Fitting a nanobody to the end of a charged helix

A glutamate sits near the end of a short helix, with an isoleucine on one side and a tyrosine on the other. It marks the site explored here, on an HTH cro/C1-type domain-containing protein, and the binder is a nanobody. All structures and binding effects below are computed estimates that experiments would have to confirm.

The target sequence: MKNRVKEFRIEYGITQQELADKVSVSSRTIISLEKQKYNPSVLLAYKIASVFNLSIEETFIFDEDDK

The starting nanobody: QVQLQESGGGLVAAGGSLRLSCAASGNTDSIYVMGWYRQAPGKERELVASIFRRGGTKYADSVKGRFTISRDNAKNTVYLAMASLKPEDTAVYYCAAIVNVDEVDDQNMEEAYDYWGQGTQVTVSS

Predicted structure:
């Protein structure tokens, strides 16, 4: 699943560790998510988008191949 | 393309102040991060301060409380206000910008800077 998490956290000056702390996951989860190797739960996606004051759909990109 | 031009360097007595400017031109809307780096003779280049698109700032420990980074978006210019200057602050100061976030690695941010200015000398006499 494609996402803009790295773009937005750099805009705010937030490290991967700082974002992980804000949404209560490990930094490895954020790293995997930014590499598009991890599909977050709906709750995690909502928490991340909320850090940036964005909707889930503004932060995460869904295409026809996403399940 | 982005071009960066530093100004405001010079000679100042210890305890004095200077303000550096970095004017950006070209595709400035593409800039995500502006930063100041410095390199003293015989030393490796080091981060001094950075400012992010949303206004967040970061500072090296050695300059916290003495240096302030700021930005005037109308002029596409970033400033470094330097106070309580010490001889150890003597260096060439470089302005730099990140435009491609894909290259950003939190463990090696310096490598992500795509554009660099020519540098301005700051000399602090004892």
């Amino acid at each position: 699943m494609k996402n803009r998490v790295k773009e937005f956290r750099i805009e705010y000056g937030i490290t991967q560790q700082e974002l992980a702390d804000k949404v209560s996951v490990s930094s490895r989860t954020i790293i995997s998510l930014e590499k598009q190797k991890y599909n977050p739960s709906v709750l995690l996606a909502y928490k991340i988008a909320s850090v940036f004051n964005l909707s889930i759909e503004e932060t995460f990109i869904f295409d026809e191949d996403d399940k | 393309q982005v071009q960066l031009q530093e100004s405001g360097g010079g000679l100042v007595a210890a305890g004095g102040s200077l303000r550096l400017s970095c004017a950006a031109s070209g595709n400035t809307d593409s800039i995500y991060v502006m930063g100041w780096y410095r390199q003293a003779p015989g030393k490796e280049r080091e981060l001094v301060a950075s400012i992010f698109r949303r206004g967040g700032t970061k500072y090296a420990d050695s300059v916290k409380g003495r240096f302030t980074i700021s930005r005037d978006n109308a002029k596409n210019t970033v400033y470094l206000a330097m106070a309580s200057l010490k001889p150890e602050d003597t260096a060439v100061y470089y302005c730099a910008a990140i435009v491609n976030v894909d290259e950003v690695d939190d463990q090696n941010m310096e490598e992500a800077y795509d554009y660099w200015g020519q540098g301005t000398q700051v000399t602090v006499s004892s």

Numbering runs sequentially along each chain, with no antibody scheme. That glutamate is the target's Glu11, on a helix that also presents Lys6, Glu7, Arg9, Ile10 and Tyr12. A loop carrying Gly13 and Thr15 leads on to Gln16 and Glu18 in the next helix. The nanobody meets this site with CDR1 (around position 32), CDR2 (the 50s) and CDR3 (from about 100). Every mutation is in the nanobody, and each trial builds on the best design so far, the parent sequence.

Is Phe52Asn + Arg54Tyr + Gly56Ala likely to gain or lose affinity? It is predicted to lose a great deal, with no reliable docking. In the parent, Phe52 rests on the target's Tyr12 and Gly13, Arg54 forms a salt bridge with Glu11, and Gly56 grazes Tyr12. Removing both a ring and a charge may be too much, though the mutations can't be judged separately.

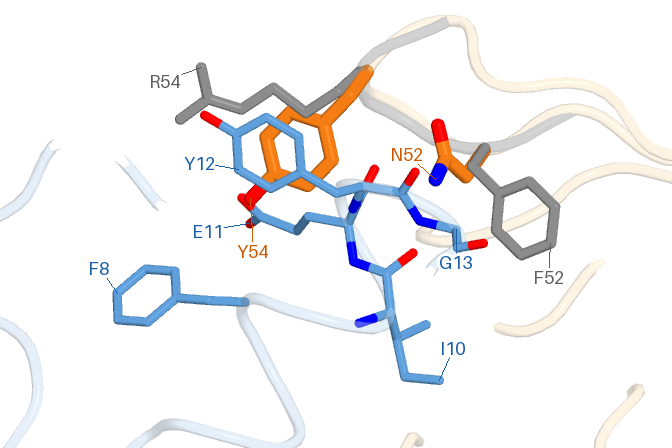
Arg54Tyr and Phe52Asn laid onto the parent's pose near the target's Glu11, Tyr12 and Gly13, with old side chains gray, new ones orange and target residues blue. Throughout, dashed lines are the polar contacts of just the one model drawn; only those that persist from model to model count as bonds in the text.

What does Phe52Thr + Arg54Tyr + Asp102Arg do to binding? It severely impairs predicted binding, and the pose is uncertain. The same ring and charge go, while arginine reverses the charge at position 102, whose backbone hydrogen-bonds to the target's Lys6 in the parent. Repulsion from that lysine could add to the cost.

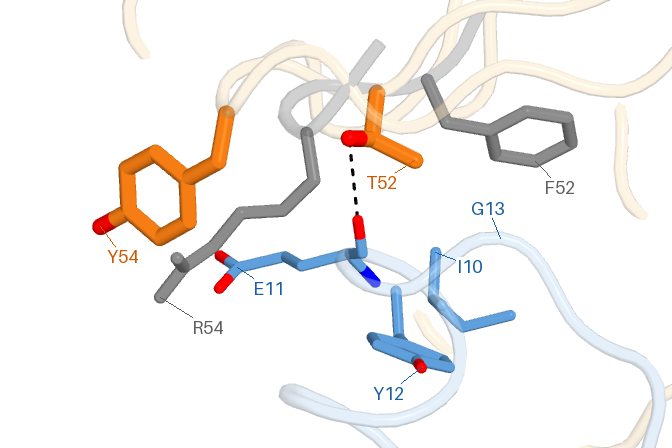
Arg54Tyr and Phe52Thr beside the target's Glu11, Tyr12 and Gly13.

Does Tyr32Asn + Val33Leu improve affinity? No, computed affinity drops sharply, leaving no dependable pose. The parent's Tyr32 hydrogen-bonds to the target's Glu7 and lies across Glu7 and Glu11, while Val33 just brushes Ile10. Asparagine may be too short to cover the glutamates, or leucine too bulky for its spot.

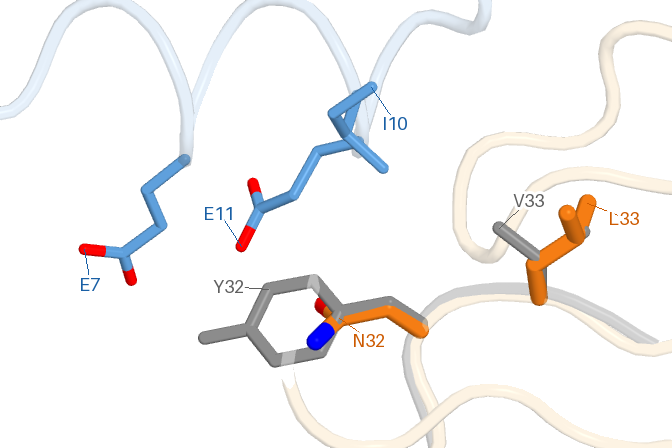
Tyr32Asn and Val33Leu laid onto the parent's pose by the target's Glu7, Ile10 and Glu11.

How does Val101Leu + Asp106Leu compare with the parent sequence? It falls far short in the prediction, without a convincing complex. Val101 normally sits against the target's Glu7 and Ile10. Asp106 pairs with Arg9, leans on Thr15 and Gln16, and hydrogen-bonds to the Gln16 backbone. Leucine can't supply those polar interactions, which makes position 106 a suspect.

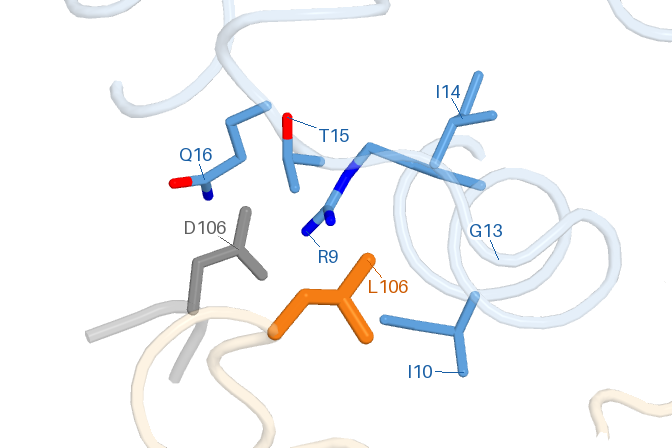
Asp106Leu near the target's Arg9, Thr15 and Gln16.

Is Tyr32Lys likely to gain or lose affinity? Probably neither: predicted affinity holds, and the parent stays. Lysine gives up the hydrogen bond to the target's Glu7 but still lies along Glu7 and Glu11, and the nanobody's Arg54 picks up a contact with Phe8. A long side chain seems able to stand in for the ring, although no salt bridge forms.

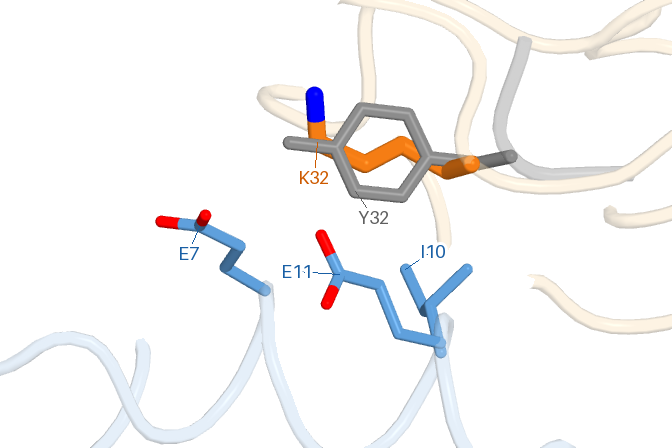
Tyr32Lys alongside the target's Glu7, Ile10 and Glu11.

What does Asp106Ile do to binding? It weakens modelled binding drastically, and no trustworthy pose remains. Here position 106 changes alone. Isoleucine has no carboxylate to offer the target's Arg9 or the backbone of Gln16, so this corner of the site appears to need a polar partner.

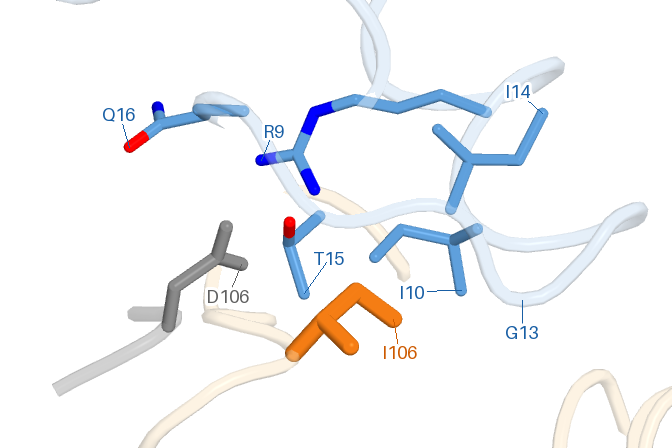
Asp106Ile laid onto the parent's pose near the target's Arg9, Thr15 and Gln16.

Does Arg53His + Val101Glu improve affinity? No, expected affinity falls steeply and the docking is unresolved. Arg53 forms a salt bridge with the target's Glu11 that a shorter, mostly neutral histidine is unlikely to keep. Glutamate at 101 would also bring negative charge up to Glu7 and the greasy Ile10. Either could be responsible.

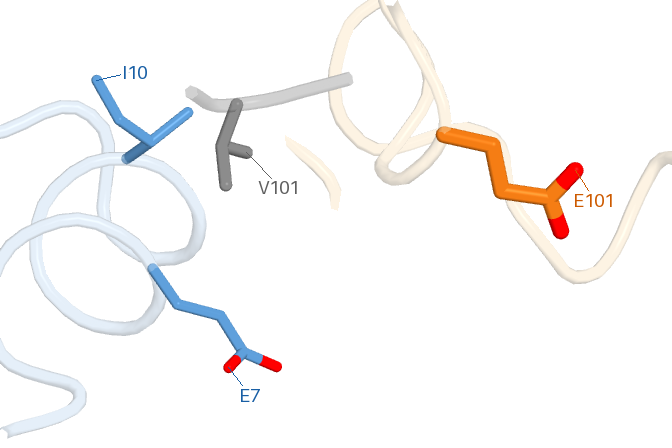
Val101Glu laid onto the parent's pose beside the target's Glu7 and Ile10.

How does Val101Tyr + Glu103Gly + Glu111Ala compare with the parent? It outperforms it in predicted affinity and becomes the new parent sequence. Tyr101 keeps valine's contacts with the target's Glu7 and Ile10 and extends to Lys6. Neither replaced glutamate had a steady contact; Gly103 now skims Lys6, Ala111 makes no lasting contact, and Asp106 stops packing against Gln16. The broader ring may help, as may shedding negative charge near an acidic helix, but the credit is shared.

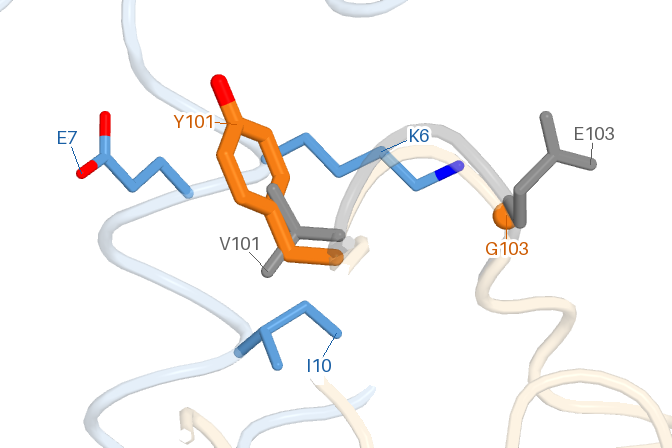
Val101Tyr and Glu103Gly by the target's Lys6, Glu7 and Ile10.

Is Arg54Lys + Asp102Ala likely to gain or lose affinity? It is predicted to gain, and both mutations are carried forward. Lys54 loses arginine's salt bridge yet keeps the backbone-to-backbone hydrogen bond with the target's Glu11 and the packing on Glu11 and Tyr12. Ala102 holds Lys6 through its backbone, as aspartate did. The contacts don't explain the gain, but they suggest that this salt bridge is dispensable.

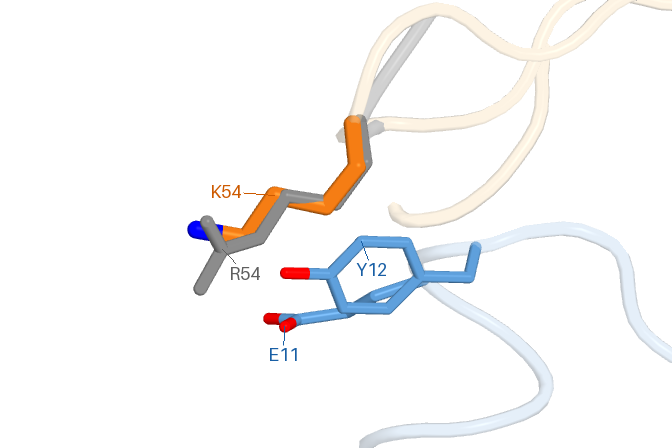
Arg54Lys next to the target's Glu11 and Tyr12.

What does Phe52His do to binding? It badly impairs computed binding, with no clear placement on the target. Histidine is still a ring, but a smaller and more polar one. The surface that phenylalanine covers, the target's Tyr12 and Gly13, seems to prefer a larger nonpolar face.

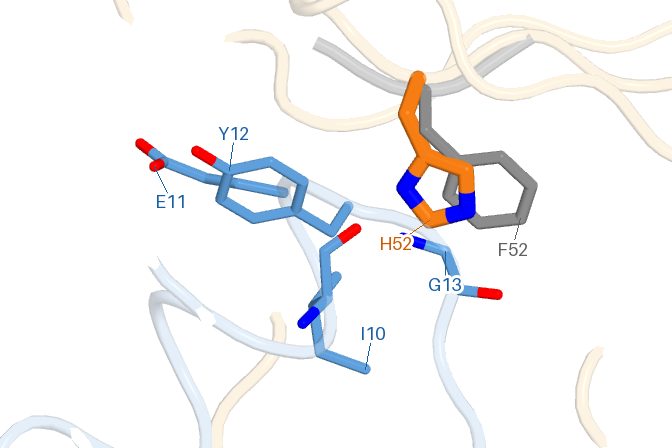
Phe52His laid onto the parent's pose over the target's Tyr12 and Gly13.

Does Phe52Leu + Lys58Thr improve affinity? No, predicted affinity plunges and the model finds no secure pose. Leucine keeps position 52 hydrophobic but lacks a flat face for the target's Gly13. Threonine is much shorter than Lys58, which in the parent hydrogen-bonds to the Gly13 backbone and forms a salt bridge with Glu18. This pair can't tell us which loss matters more.

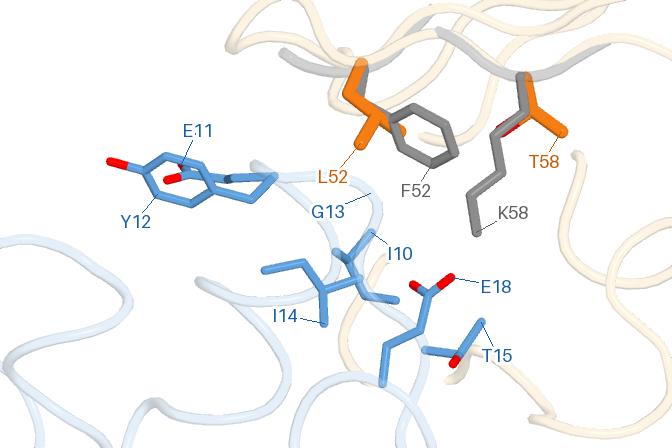
Phe52Leu and Lys58Thr laid onto the parent's pose near the target's Tyr12, Gly13 and Glu18.

How does Tyr32Arg + Gly56Leu + Tyr101Gln compare with the parent? It falls far below it in modelled affinity, and the nanobody shifts position. Arg32 makes salt bridges with the target's Glu7 and Glu11 but comes close to the like-charged Arg4. Gln101 leaves Lys6 and hydrogen-bonds to Glu11 and the Glu7 backbone, while Leu56 presses on Tyr12 and the target's own Phe52.

Meanwhile the nanobody's Phe52 slides from Tyr12 and Gly13 onto Phe8 and Glu11, and its Arg53 loses a backbone hydrogen bond with Glu11. The new contacts apparently don't repay the disrupted fit.

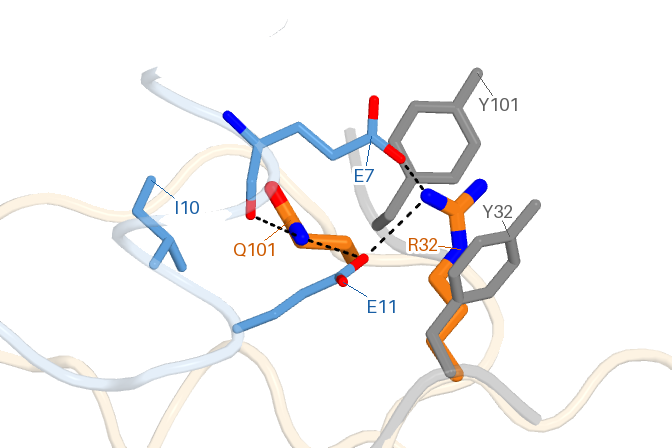
Tyr101Gln and Tyr32Arg near the target's Glu7, Ile10 and Glu11, with the parent laid onto the new pose.

Is Val104Leu likely to gain or lose affinity? It is expected to lose heavily, and no firm pose emerges. Val104 nestles against the target's Ile10 while its backbone hydrogen-bonds to Lys6. Leucine is only one carbon larger but branches farther out, so the fit here probably depends on valine's compact shape.

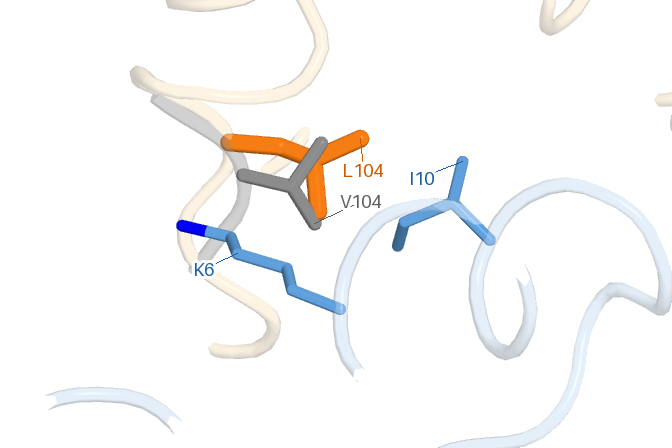
Val104Leu beside the target's Lys6 and Ile10.

What does Asp106Glu do to binding? It impairs predicted binding. Glutamate preserves the salt bridge with the target's Arg9, the packing on Thr15 and the hydrogen bond to the Gln16 backbone. Elsewhere, however, the nanobody's Lys58 lets go of the Gly13 backbone. The charge suits the site, but the extra length may nudge the interface out of line.

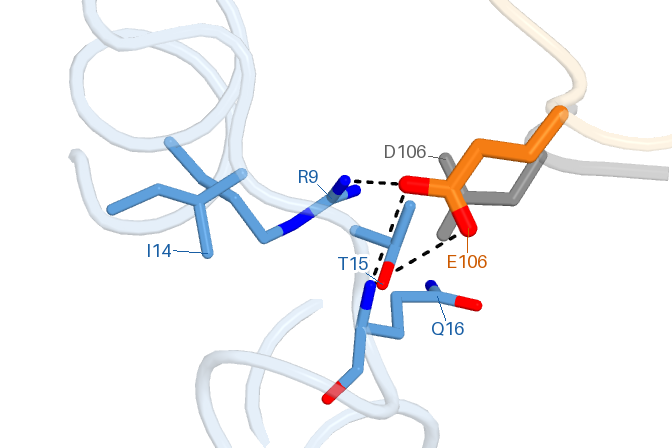
Asp106Glu among the target's Arg9, Thr15 and Gln16.

Does Tyr32Arg + Lys54Trp improve affinity? No, computed affinity drops. Arg32 trades tyrosine's hydrogen bond for salt bridges with the target's Glu7 and Glu11. Trp54 retains lysine's contacts with Glu11 and Tyr12 and adds a hydrogen bond to Glu11. The contacts look richer, so they don't account for the loss.

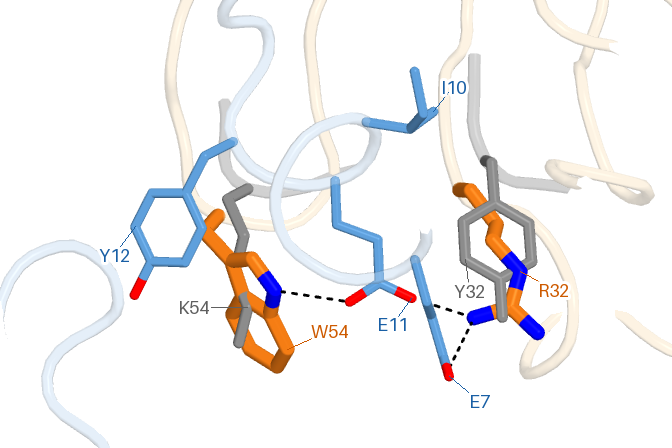
Tyr32Arg and Lys54Trp by the target's Glu7, Glu11 and Tyr12.

How does Lys58Thr compare with the parent? It falls far short in predicted affinity. Thr58 makes no steady contact, so the hydrogen bond to the target's Gly13 backbone and the salt bridge with Glu18 both vanish, although Asp106 regains its packing on Gln16. Lysine's reach and charge appear to matter. This mutation alone could also explain the earlier loss when it accompanied Phe52Leu.

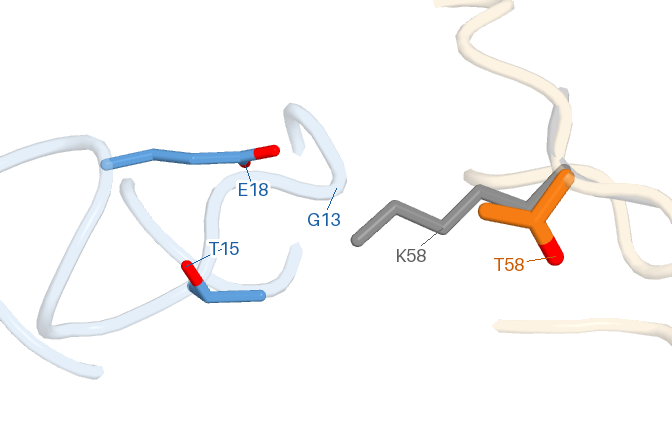
Lys58Thr near the target's Gly13, Thr15 and Glu18.

Is Gly56Thr likely to gain or lose affinity? It is predicted to gain, and it joins the parent sequence. Where glycine only grazed the target's Tyr12, threonine hydrogen-bonds to that residue's backbone and rests on Gly13. The nanobody's Phe52 gives up Tyr12 but stays on Gly13. A small hydroxyl side chain seems well suited to the exposed backbone where the helix ends.

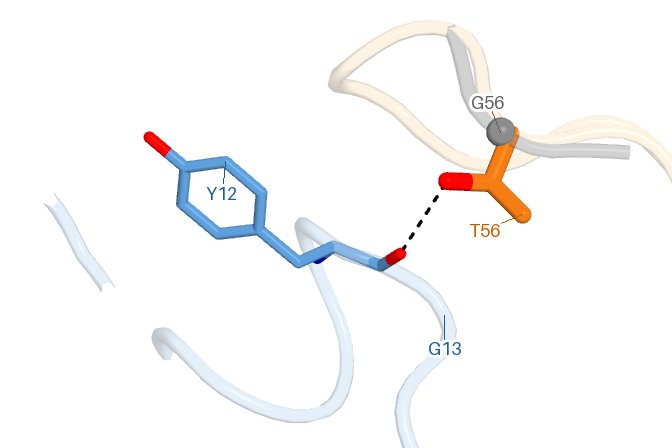
Gly56Thr beside the target's Tyr12 and Gly13.

What does Tyr32Phe + Val104Leu do to binding? It greatly weakens modelled binding. Phe32 stays on the target's Glu7 and Glu11 and reaches Ile10, but loses the hydrogen bond to Glu7. Leu104 keeps valine's contacts, while Arg53 loses its backbone hydrogen bond with Glu11. Since Val104Leu was costly alone, the missing hydroxyl need not be to blame.

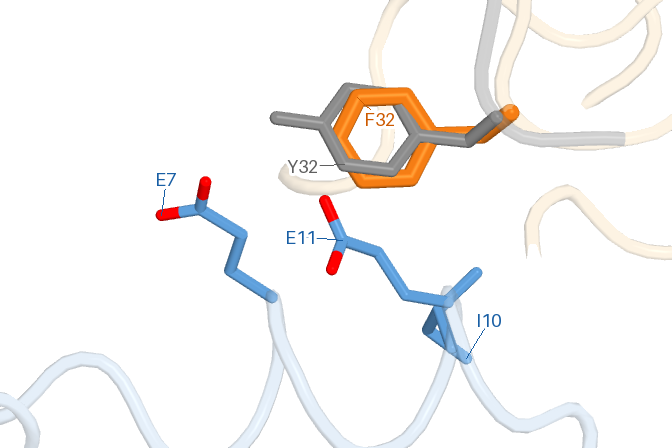
Tyr32Phe against the target's Glu7, Ile10 and Glu11.

The best design overall carries Arg54Lys + Gly56Thr + Val101Tyr + Asp102Ala + Glu103Gly + Glu111Ala. It is predicted to bind far better than the starting nanobody, with a confidently modelled interface.

Its sequence: QVQLQESGGGLVAAGGSLRLSCAASGNTDSIYVMGWYRQAPGKERELVASIFRKGTTKYADSVKGRFTISRDNAKNTVYLAMASLKPEDTAVYYCAAIVNYAGVDDQNMEAAYDYWGQGTQVTVSS

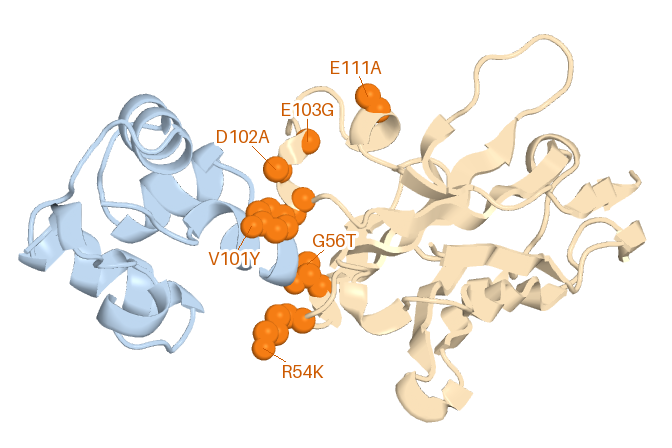
The whole final complex, with the target pale blue, the nanobody pale orange and the side chains that differ from the start as orange spheres.

So what does this target want? Around its Glu7 and Glu11, the predictions favor a long or broad side chain at nanobody position 32, tyrosine or lysine, with Arg53 supplying a salt bridge and the backbones of positions 53 and 54 bonding to that of Glu11. At the turn through Tyr12 and Gly13, they favor the nonpolar ring of Phe52, the small polar Thr56 and the long, positive Lys58.

Along the target's Lys6 and Ile10, they favor a compact Val104 and backbone hydrogen bonds from positions 102 and 104, with Tyr101 as part of a beneficial set of mutations. Facing Arg9 and Gln16, they favor the short acid Asp106. The changes to avoid are a hydrophobic or longer residue at 106, leucine at 104, a polar replacement for Phe52 and a shortened Lys58. Extra salt bridges to the target's glutamates are no guarantee of better predicted binding.